# Designing a minibinder against bacterial HPr

A leucine, lying just past a serine and an isoleucine, offers a greasy handhold on the target, a bacterial HPr family phosphocarrier protein. The binder is a helical protein of 77 residues. All structures and outcomes here come from computation, not from experiment.

Target: MGPDHLDGRPAALCTSEREHSRGGDEFMAVRTAKISDPVGLHLRAASRIVQVAKRYDSEIQISYDGIQTNAKSILGLASLRARHLAPVEISAEGPDETDALDALVNLIERELGEEA

Starting binder: SSEDEEDYEALLEYVKDPDNREDLDEFLEEYVEDIDDYDELTDEAYNRLYKKLKKKGVDDDKIKKIIKALIKLIKNN

Co-folded model of the target and the binder:
């Protein structure tokens, strides 16, 4: 496999930092969701995710295929190039982390798929 | 292609500055709200983005590369 940009995903527009639960100190809430939008995580879908994510104070990350990005960045989300049914991990850490995860999982798994 | 790599490199260099990255995020959020067909930039959106980059001091050749890279990123989702 060649450099990261050969598959059309610009790694520098996403953080490639691994996110894992921090043992012993602070546990980040994590959920997995499948992209319901039939085209995938395109620009409009990314915009909707950003709009929902910005309602919450928590830090929110979305990861796909080992690449992670801030859920409040439309460039970052579009750069993931997650397609229909792609499994993404959503993590949140902050005062409203549970509410943020619930909203984003519902958006990603249900509401994006009901837009045609 | 080497043209695609040059376009991509121009975008990467521009967004190394977090303020520039935030400006592009805001532009794209506004663009999606205003446009039904998100696969291409309208002439109006293209010109607005061009002027924004020009104000940042980016030369014309780099501006064209940055915008081409953005269009490809948007289109290839």
């Amino acid at each position: 496999m060649g450099p990261d940009h050969l598959d059309g995903r610009p790694a520098a527009l996403c953080t490639s930092e691994r996110e894992h639960s921090r043992g012993g100190d602070e546990f980040m809430a994590v959920r997995t969701a499948k992209i319901s939008d039939p085209v995938g995580l395109h620009l409009r879908a990314a915009s909707r995710i950003v709009q929902v994510a910005k309602r919450y104070d928590s830090e929110i990350q979305i990861s796909y295929d080992g690449i992670q990005t801030n859920a409040k960045s439309i460039l970052g989300l579009a750069s993931l190039r997650a397609r229909h049914l792609a499994p993404v991990e959503i993590s949140a850490e902050g005062p409203d982390e549970t509410d943020a995860l619930d909203a984003l999982v519902n958006l990603i798994e249900r509401e994006l798929g009901e837009e045609a | 292609s080497s043209e695609d790599e040059e376009d991509y490199e121009a975008l990467l260099e521009y967004v190394k500055d977090p303020d520039n990255r935030e400006d592009l995020d805001e532009f794209l959020e506004e663009y999606v709200e205003d446009i039904d067909d998100y696969d291409e930039l309208t002439d109006e959106a293209y010109n607005r983005l061009y002027k924004k980059l020009k104000k940042k001091g980016v030369d014309d050749d780099k501006i064209k590369k940055i915008i081409k890279a953005l269009i490809k990123l948007i289109k290839n989702n």

Each mutant is made from, and compared with, the best design so far, called the template. Replacements are always in the binder.

Mutant 1. What follows from changing leucine 28 to lysine, isoleucine 74 to serine and asparagine 76 to histidine? Leu28, in helix 2, rests on target Ile74 and Leu75; in helix 4, Ile74 meets target Leu43 and Asn76 grazes target Arg81. Prediction: The effect is strongly negative, and no reliable complex emerges. Making two hydrophobic contacts polar is a plausible cause.

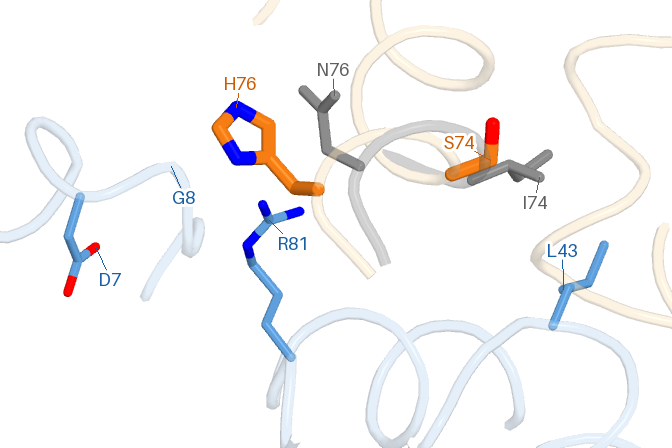
Asparagine 76 to histidine and isoleucine 74 to serine, overlaid on the template's pose near target Leu43 and Arg81, with old side chains gray, new ones orange and target residues blue. Here and below, any dashes link polar atoms that lie close in one sampled model; the text follows the consensus of the predictions, so the two can differ.

Mutant 2. How does the binder fare with alanine 10 to threonine, valine 15 to alanine and arginine 21 to leucine? Ala10 makes no contact, Val15 brushes target Leu13, and Arg21 lies against that leucine, hydrogen-bonding to its backbone. Prediction: The modelled interaction gets stronger, and this becomes the template. The pose shifts: binder Leu21 and Leu11 settle on target Leu75, Ala15 skims it, and binder Tyr8 moves to target Arg81. Gathering nonpolar side chains around Leu75 probably helps.

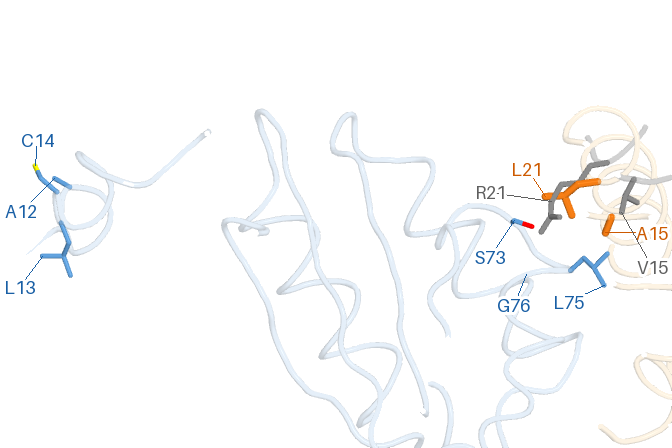
Arginine 21 to leucine and valine 15 to alanine, near target Leu13 and Leu75.

Mutant 3. What about alanine 15 to leucine, leucine 24 to valine and valine 32 to asparagine? Ala15 skims target Leu75, Leu24 presses on it, and Val32 lightly touches target Leu43, Ser47 and Ile74. Prediction: The mutant is far less likely to bind, by the model, which finds no dependable arrangement. Valine may fall short of Leu75, and asparagine may suit its greasy surroundings poorly.

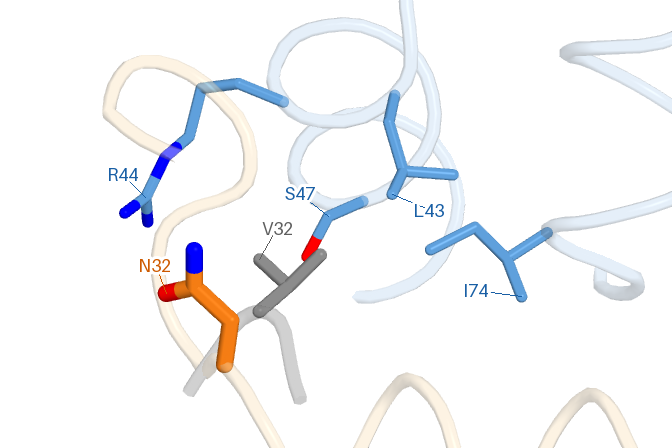
Valine 32 to asparagine, overlaid on the template's pose near target Leu43, Ser47 and Ile74.

Mutant 4. What comes of glutamate 29 to leucine, glutamate 30 to aspartate and leucine 41 to serine? Only Glu29 contacts the target, forming a salt bridge with Lys54 and leaning on Ile74. Prediction: The effect is positive, and all three replacements are carried forward. Leu29 covers target Ser47, Val50 and Ile74, while binder Tyr8 gains a hydrogen bond to target Ser79 and binder Asn77 reaches target Leu43. Burying nonpolar surface seems worth more than an exposed ion pair, though Leu29 is not tested alone.

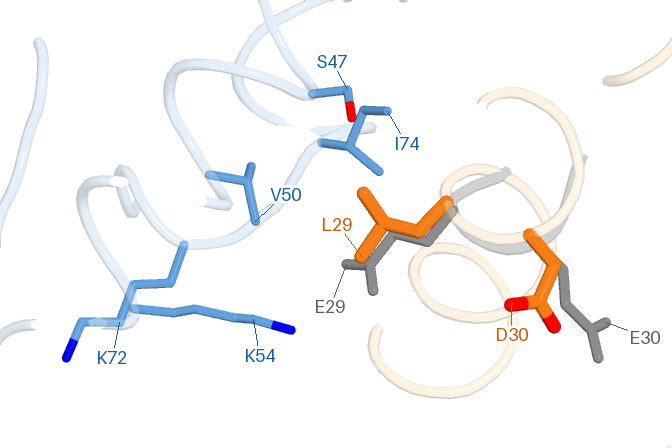
Glutamate 29 to leucine and glutamate 30 to aspartate, near target Ser47, Val50, Lys54 and Ile74.

Mutant 5. Next come tyrosine 8 to phenylalanine, alanine 15 to glycine and lysine 62 to threonine: what happens? Tyr8 hydrogen-bonds to target Ser79, Ala15 grazes target Leu75, and Lys62 has no partner. Prediction: The modelled interaction gets weaker. Phe8 still meets Ser79 without the bond, Gly15 touches nothing, and binder Val32 leaves target Ser47. The missing hydroxyl is one suspect; glycine loosening helix 1 is another.

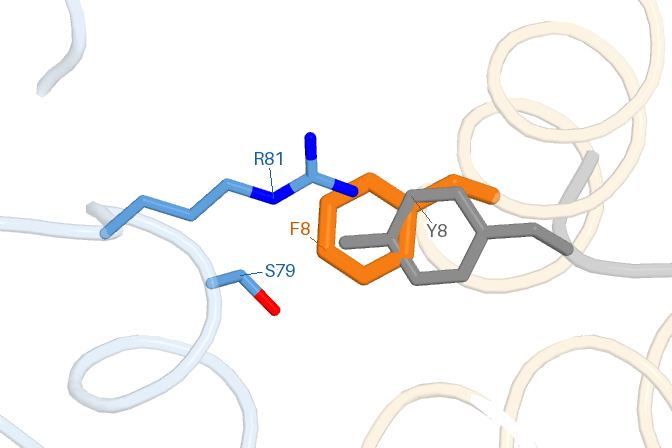
Tyrosine 8 to phenylalanine, near target Ser79 and Arg81.

Mutant 6. And tyrosine 8 to asparagine with glutamate 33 to glutamine? Tyr8 bonds to target Ser79, while Glu33 has no lasting contact. Prediction: Binding is essentially unchanged, so the template stays. Neither new residue engages the target, but binder Asp36 gains a salt bridge to target Arg44. Unless that compensates, the Ser79 bond matters little, which casts more suspicion on the previous mutant's glycine.

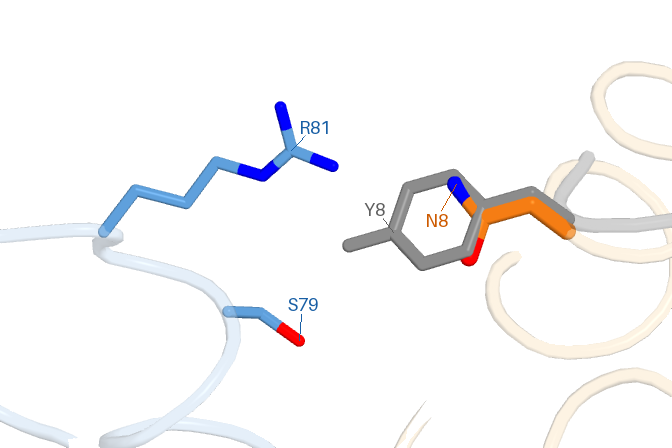
Tyrosine 8 to asparagine, near target Ser79 and Arg81.

Mutant 7. What do leucine 24 to histidine and asparagine 77 to phenylalanine do? Leu24 sits on target Leu75; the terminal Asn77 touches target His42 and Leu43 and hydrogen-bonds to the Leu43 backbone. Prediction: The pair is expected to hurt badly, leaving no trustworthy pose. Histidine brings polarity to a hydrophobic contact, and phenylalanine's side chain cannot hydrogen-bond; either could be responsible.

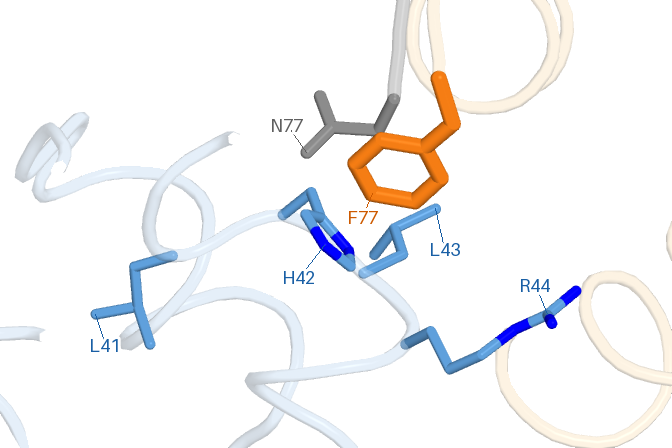
Asparagine 77 to phenylalanine, overlaid on the template's pose near target His42 and Leu43.

Mutant 8. How do leucine 28 to histidine and leucine 73 to phenylalanine compare with the template? Leu28 lies across target Ile74 and Leu75, and Leu73 just reaches target Leu43 and Leu75. Prediction: Binding is far less likely, and the model cannot place the binder with confidence. As in mutant 1, a polar residue at 28 may be at fault, though Phe73 could also crowd the interface.

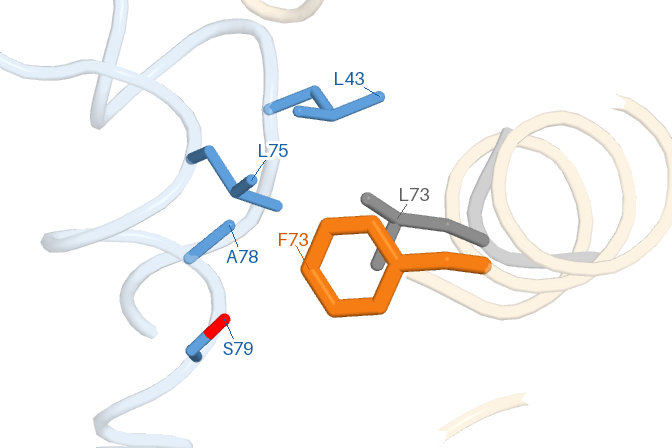
Leucine 73 to phenylalanine, overlaid on the template's pose near target Leu43 and Leu75.

Mutant 9. What results from leucine 21 to histidine and isoleucine 74 to methionine? Binder Leu21 contacts target Leu75, and binder Ile74 contacts target Leu43. Prediction: The modelled interaction gets much weaker. Both contacts survive, and His21 adds a hydrogen bond to target Ser73. However, binder Leu11 loses Leu75 and binder Asn77 loses its backbone bond, suggesting a poorer fit that the new bond cannot repay.

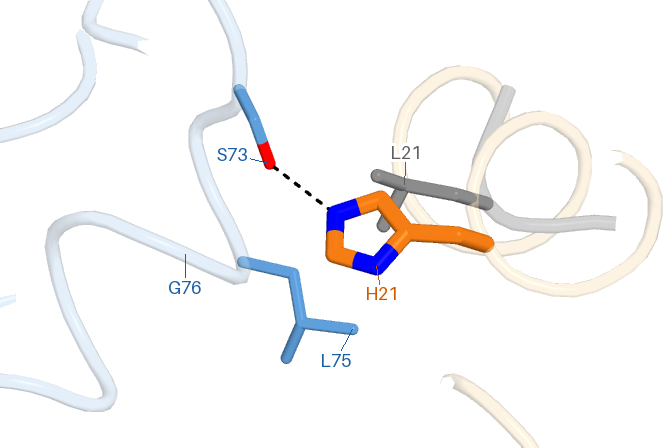
Leucine 21 to histidine, near target Ser73 and Leu75.

Mutant 10. Where do leucine 29 to lysine, glutamate 33 to leucine and leucine 73 to isoleucine lead? Leu29 covers target Ser47, Val50 and Ile74, Glu33 is free, and Leu73 brushes target Leu43 and Leu75. Prediction: The effect is sharply negative. Ile73 rests on Leu43 and Leu33 finds no partner, but Lys29 only grazes Ile74, and binder Val32 slips off Ser47. Lysine probably covers this patch poorly and may be repelled by target Lys54.

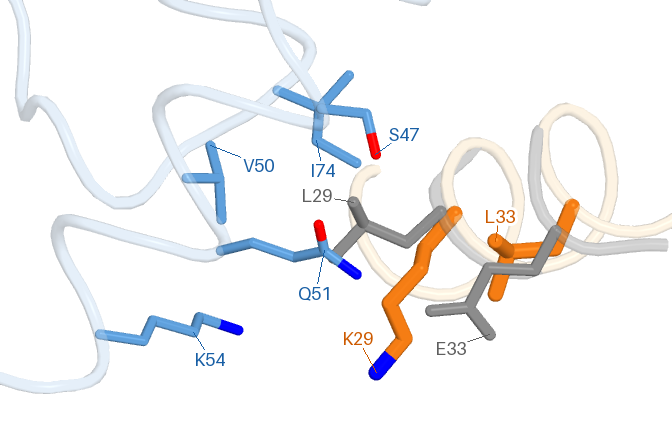
Leucine 29 to lysine and glutamate 33 to leucine, near target Val50, Lys54 and Ile74.

Mutant 11. What if the replacements are tyrosine 8 to phenylalanine, leucine 29 to lysine and glutamate 33 to histidine? Tyr8 bonds to target Ser79, Leu29 fills the patch by target Val50, and Glu33 touches nothing. Prediction: A large loss is expected, with no convincing complex. Lys29 again falls under suspicion, although Phe8 and the loss of Glu33 may contribute.

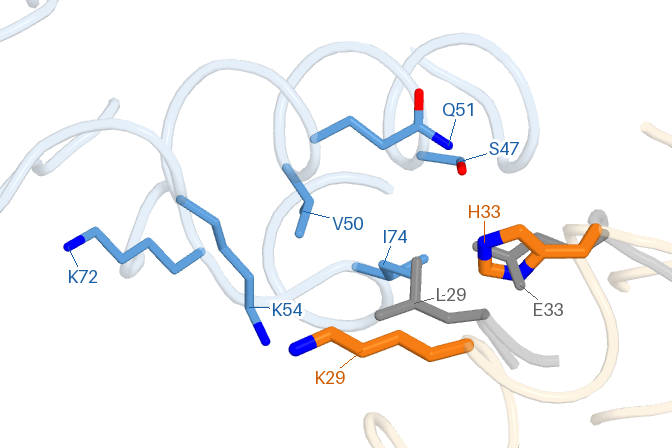
Leucine 29 to lysine and glutamate 33 to histidine, near target Val50, Lys54 and Ile74.

Mutant 12. What is the effect of aspartate 25 to isoleucine, leucine 29 to tyrosine and glutamate 33 to tyrosine? Asp25 hydrogen-bonds to target Ser73 and the backbone of target Ile74 and Leu75; Leu29 lies by target Val50, and Glu33 is unpaired. Prediction: The modelled interaction gets far weaker, and the pose becomes uncertain. A carboxylate suits the backbone NH groups at the start of a helix, and isoleucine cannot accept their bonds. Tyr29 may also be too bulky.

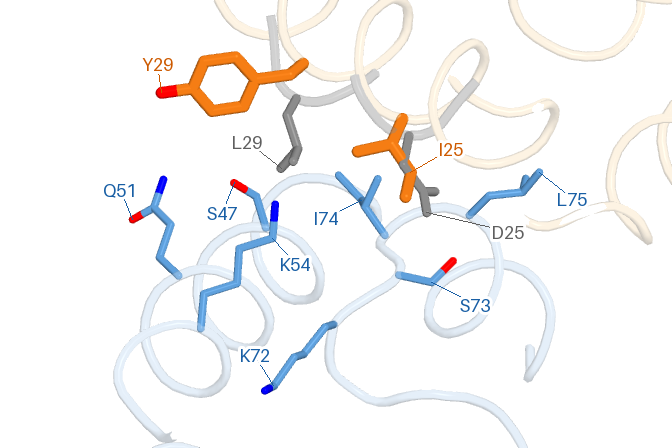
Aspartate 25 to isoleucine and leucine 29 to tyrosine, overlaid on the template's pose near target Ser73, Ile74 and Leu75.

Mutant 13. How about leucine 21 to isoleucine, aspartate 25 to methionine and asparagine 77 to leucine? Leu21 touches target Leu75, Asp25 bonds to target Ser73 and the adjoining backbone, and Asn77 bonds to the backbone of target Leu43. Prediction: The set is expected to hurt severely, and no credible docking remains. Removing both polar anchors probably leaves target backbone groups unsatisfied.

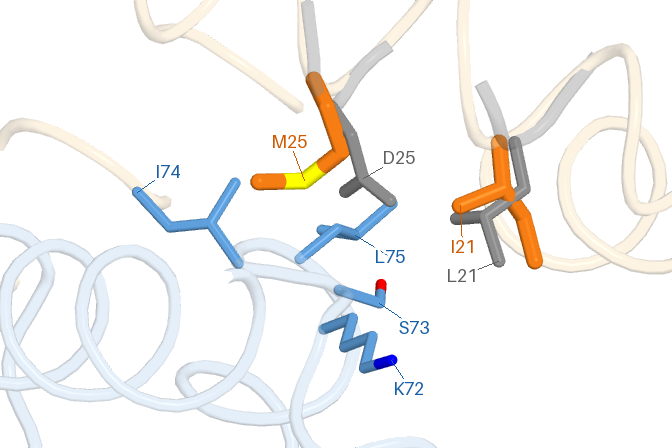
Aspartate 25 to methionine and leucine 21 to isoleucine, overlaid on the template's pose near target Ser73 and Leu75.

Mutant 14. What happens with leucine 21 to phenylalanine, glutamate 33 to tyrosine and leucine 73 to asparagine? Leu21 rests on target Leu75, Glu33 has no contact, and Leu73 skims target Leu43 and Leu75. Prediction: This mutant is much less likely to bind, by the model, and its placement is unreliable. The ring at 21 may not fit, or Asn73 may disturb the hydrophobic packing of helix 4.

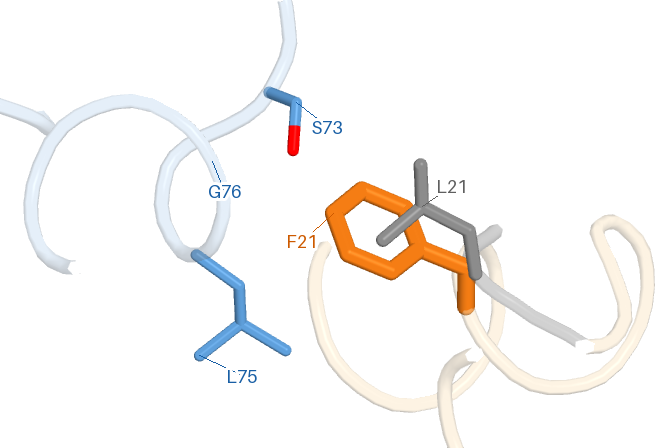
Leucine 21 to phenylalanine, near target Ser73 and Leu75.

Mutant 15. What do leucine 21 to isoleucine, leucine 29 to valine and glutamate 33 to leucine bring? Leu21 meets target Leu75, Leu29 spans target Ser47, Val50 and Ile74, and Glu33 is unpaired. Prediction: The effect is heavily negative, with no well-defined complex. Hydrophobicity alone appears insufficient: isoleucine and valine branch near the backbone, which changes their fit and suits helices less well than leucine does.

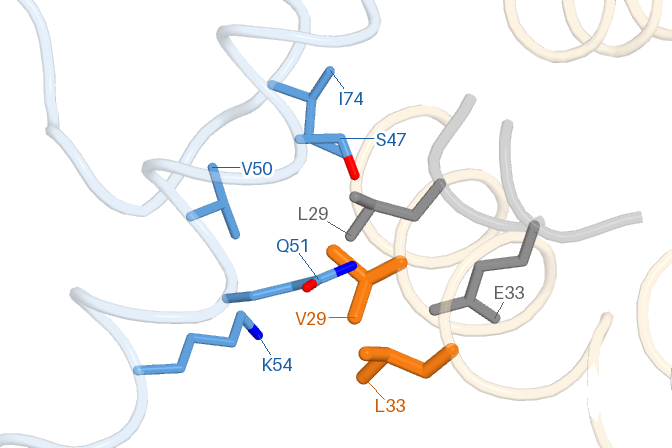
Leucine 29 to valine and glutamate 33 to leucine, near target Ser47, Val50 and Ile74.

Mutant 16. What comes of asparagine 20 to isoleucine and asparagine 77 to glutamine? Asn20 has no steady contact; Asn77 touches target His42 and Leu43 and bonds to the Leu43 backbone. Prediction: The modelled interaction gets stronger, and both replacements are kept. Gln77 retains the bond and packing at Leu43 but leaves His42, Ile20 touches nothing, and binder Tyr8 loses its bond to target Ser79. The longer amide may sit more comfortably, but the contacts do not explain the gain.

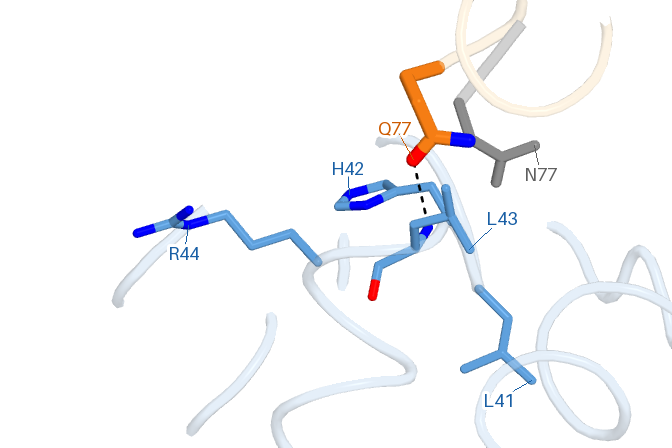
Asparagine 77 to glutamine, near target His42 and Leu43.

The best design is mutant 16, which also carries the replacements of mutants 2 and 4. It is predicted to bind far better than the start, with a confidently modelled interface.

Final binder: SSEDEEDYETLLEYAKDPDILEDLDEFLLDYVEDIDDYDESTDEAYNRLYKKLKKKGVDDDKIKKIIKALIKLIKNQ

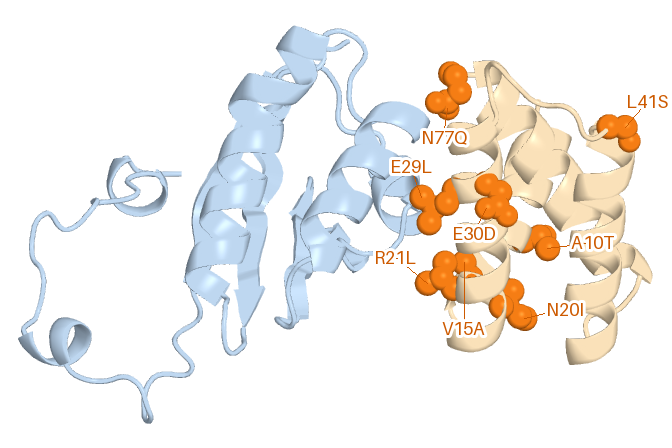
The final complex, with the target pale blue, the binder pale orange and side chains that differ from the start as orange spheres.

The predictions favor a closely fitted aliphatic surface against this target. Binder leucines 11, 21, 24 and 28 surround target Leu75, Leu29 covers target Ser47, Val50 and Ile74, and binder Leu28, Val32 and Leu73 meet target Leu43. They also favor polar partners for the target's exposed backbone: aspartate at binder position 25 for Ser73, Ile74 and Leu75, and an amide such as glutamine at 77 for Leu43. The hydrogen bond to target Ser79 and the salt bridge to target Lys54 appear dispensable.

Because replacements always come in groups, individual blame remains an inference. With that limit, the predictions argue against polar side chains at binder positions 24, 28 and 32, lysine at 29, rings or beta-branched residues at 21 and 29, and nonpolar residues at 25 and 77.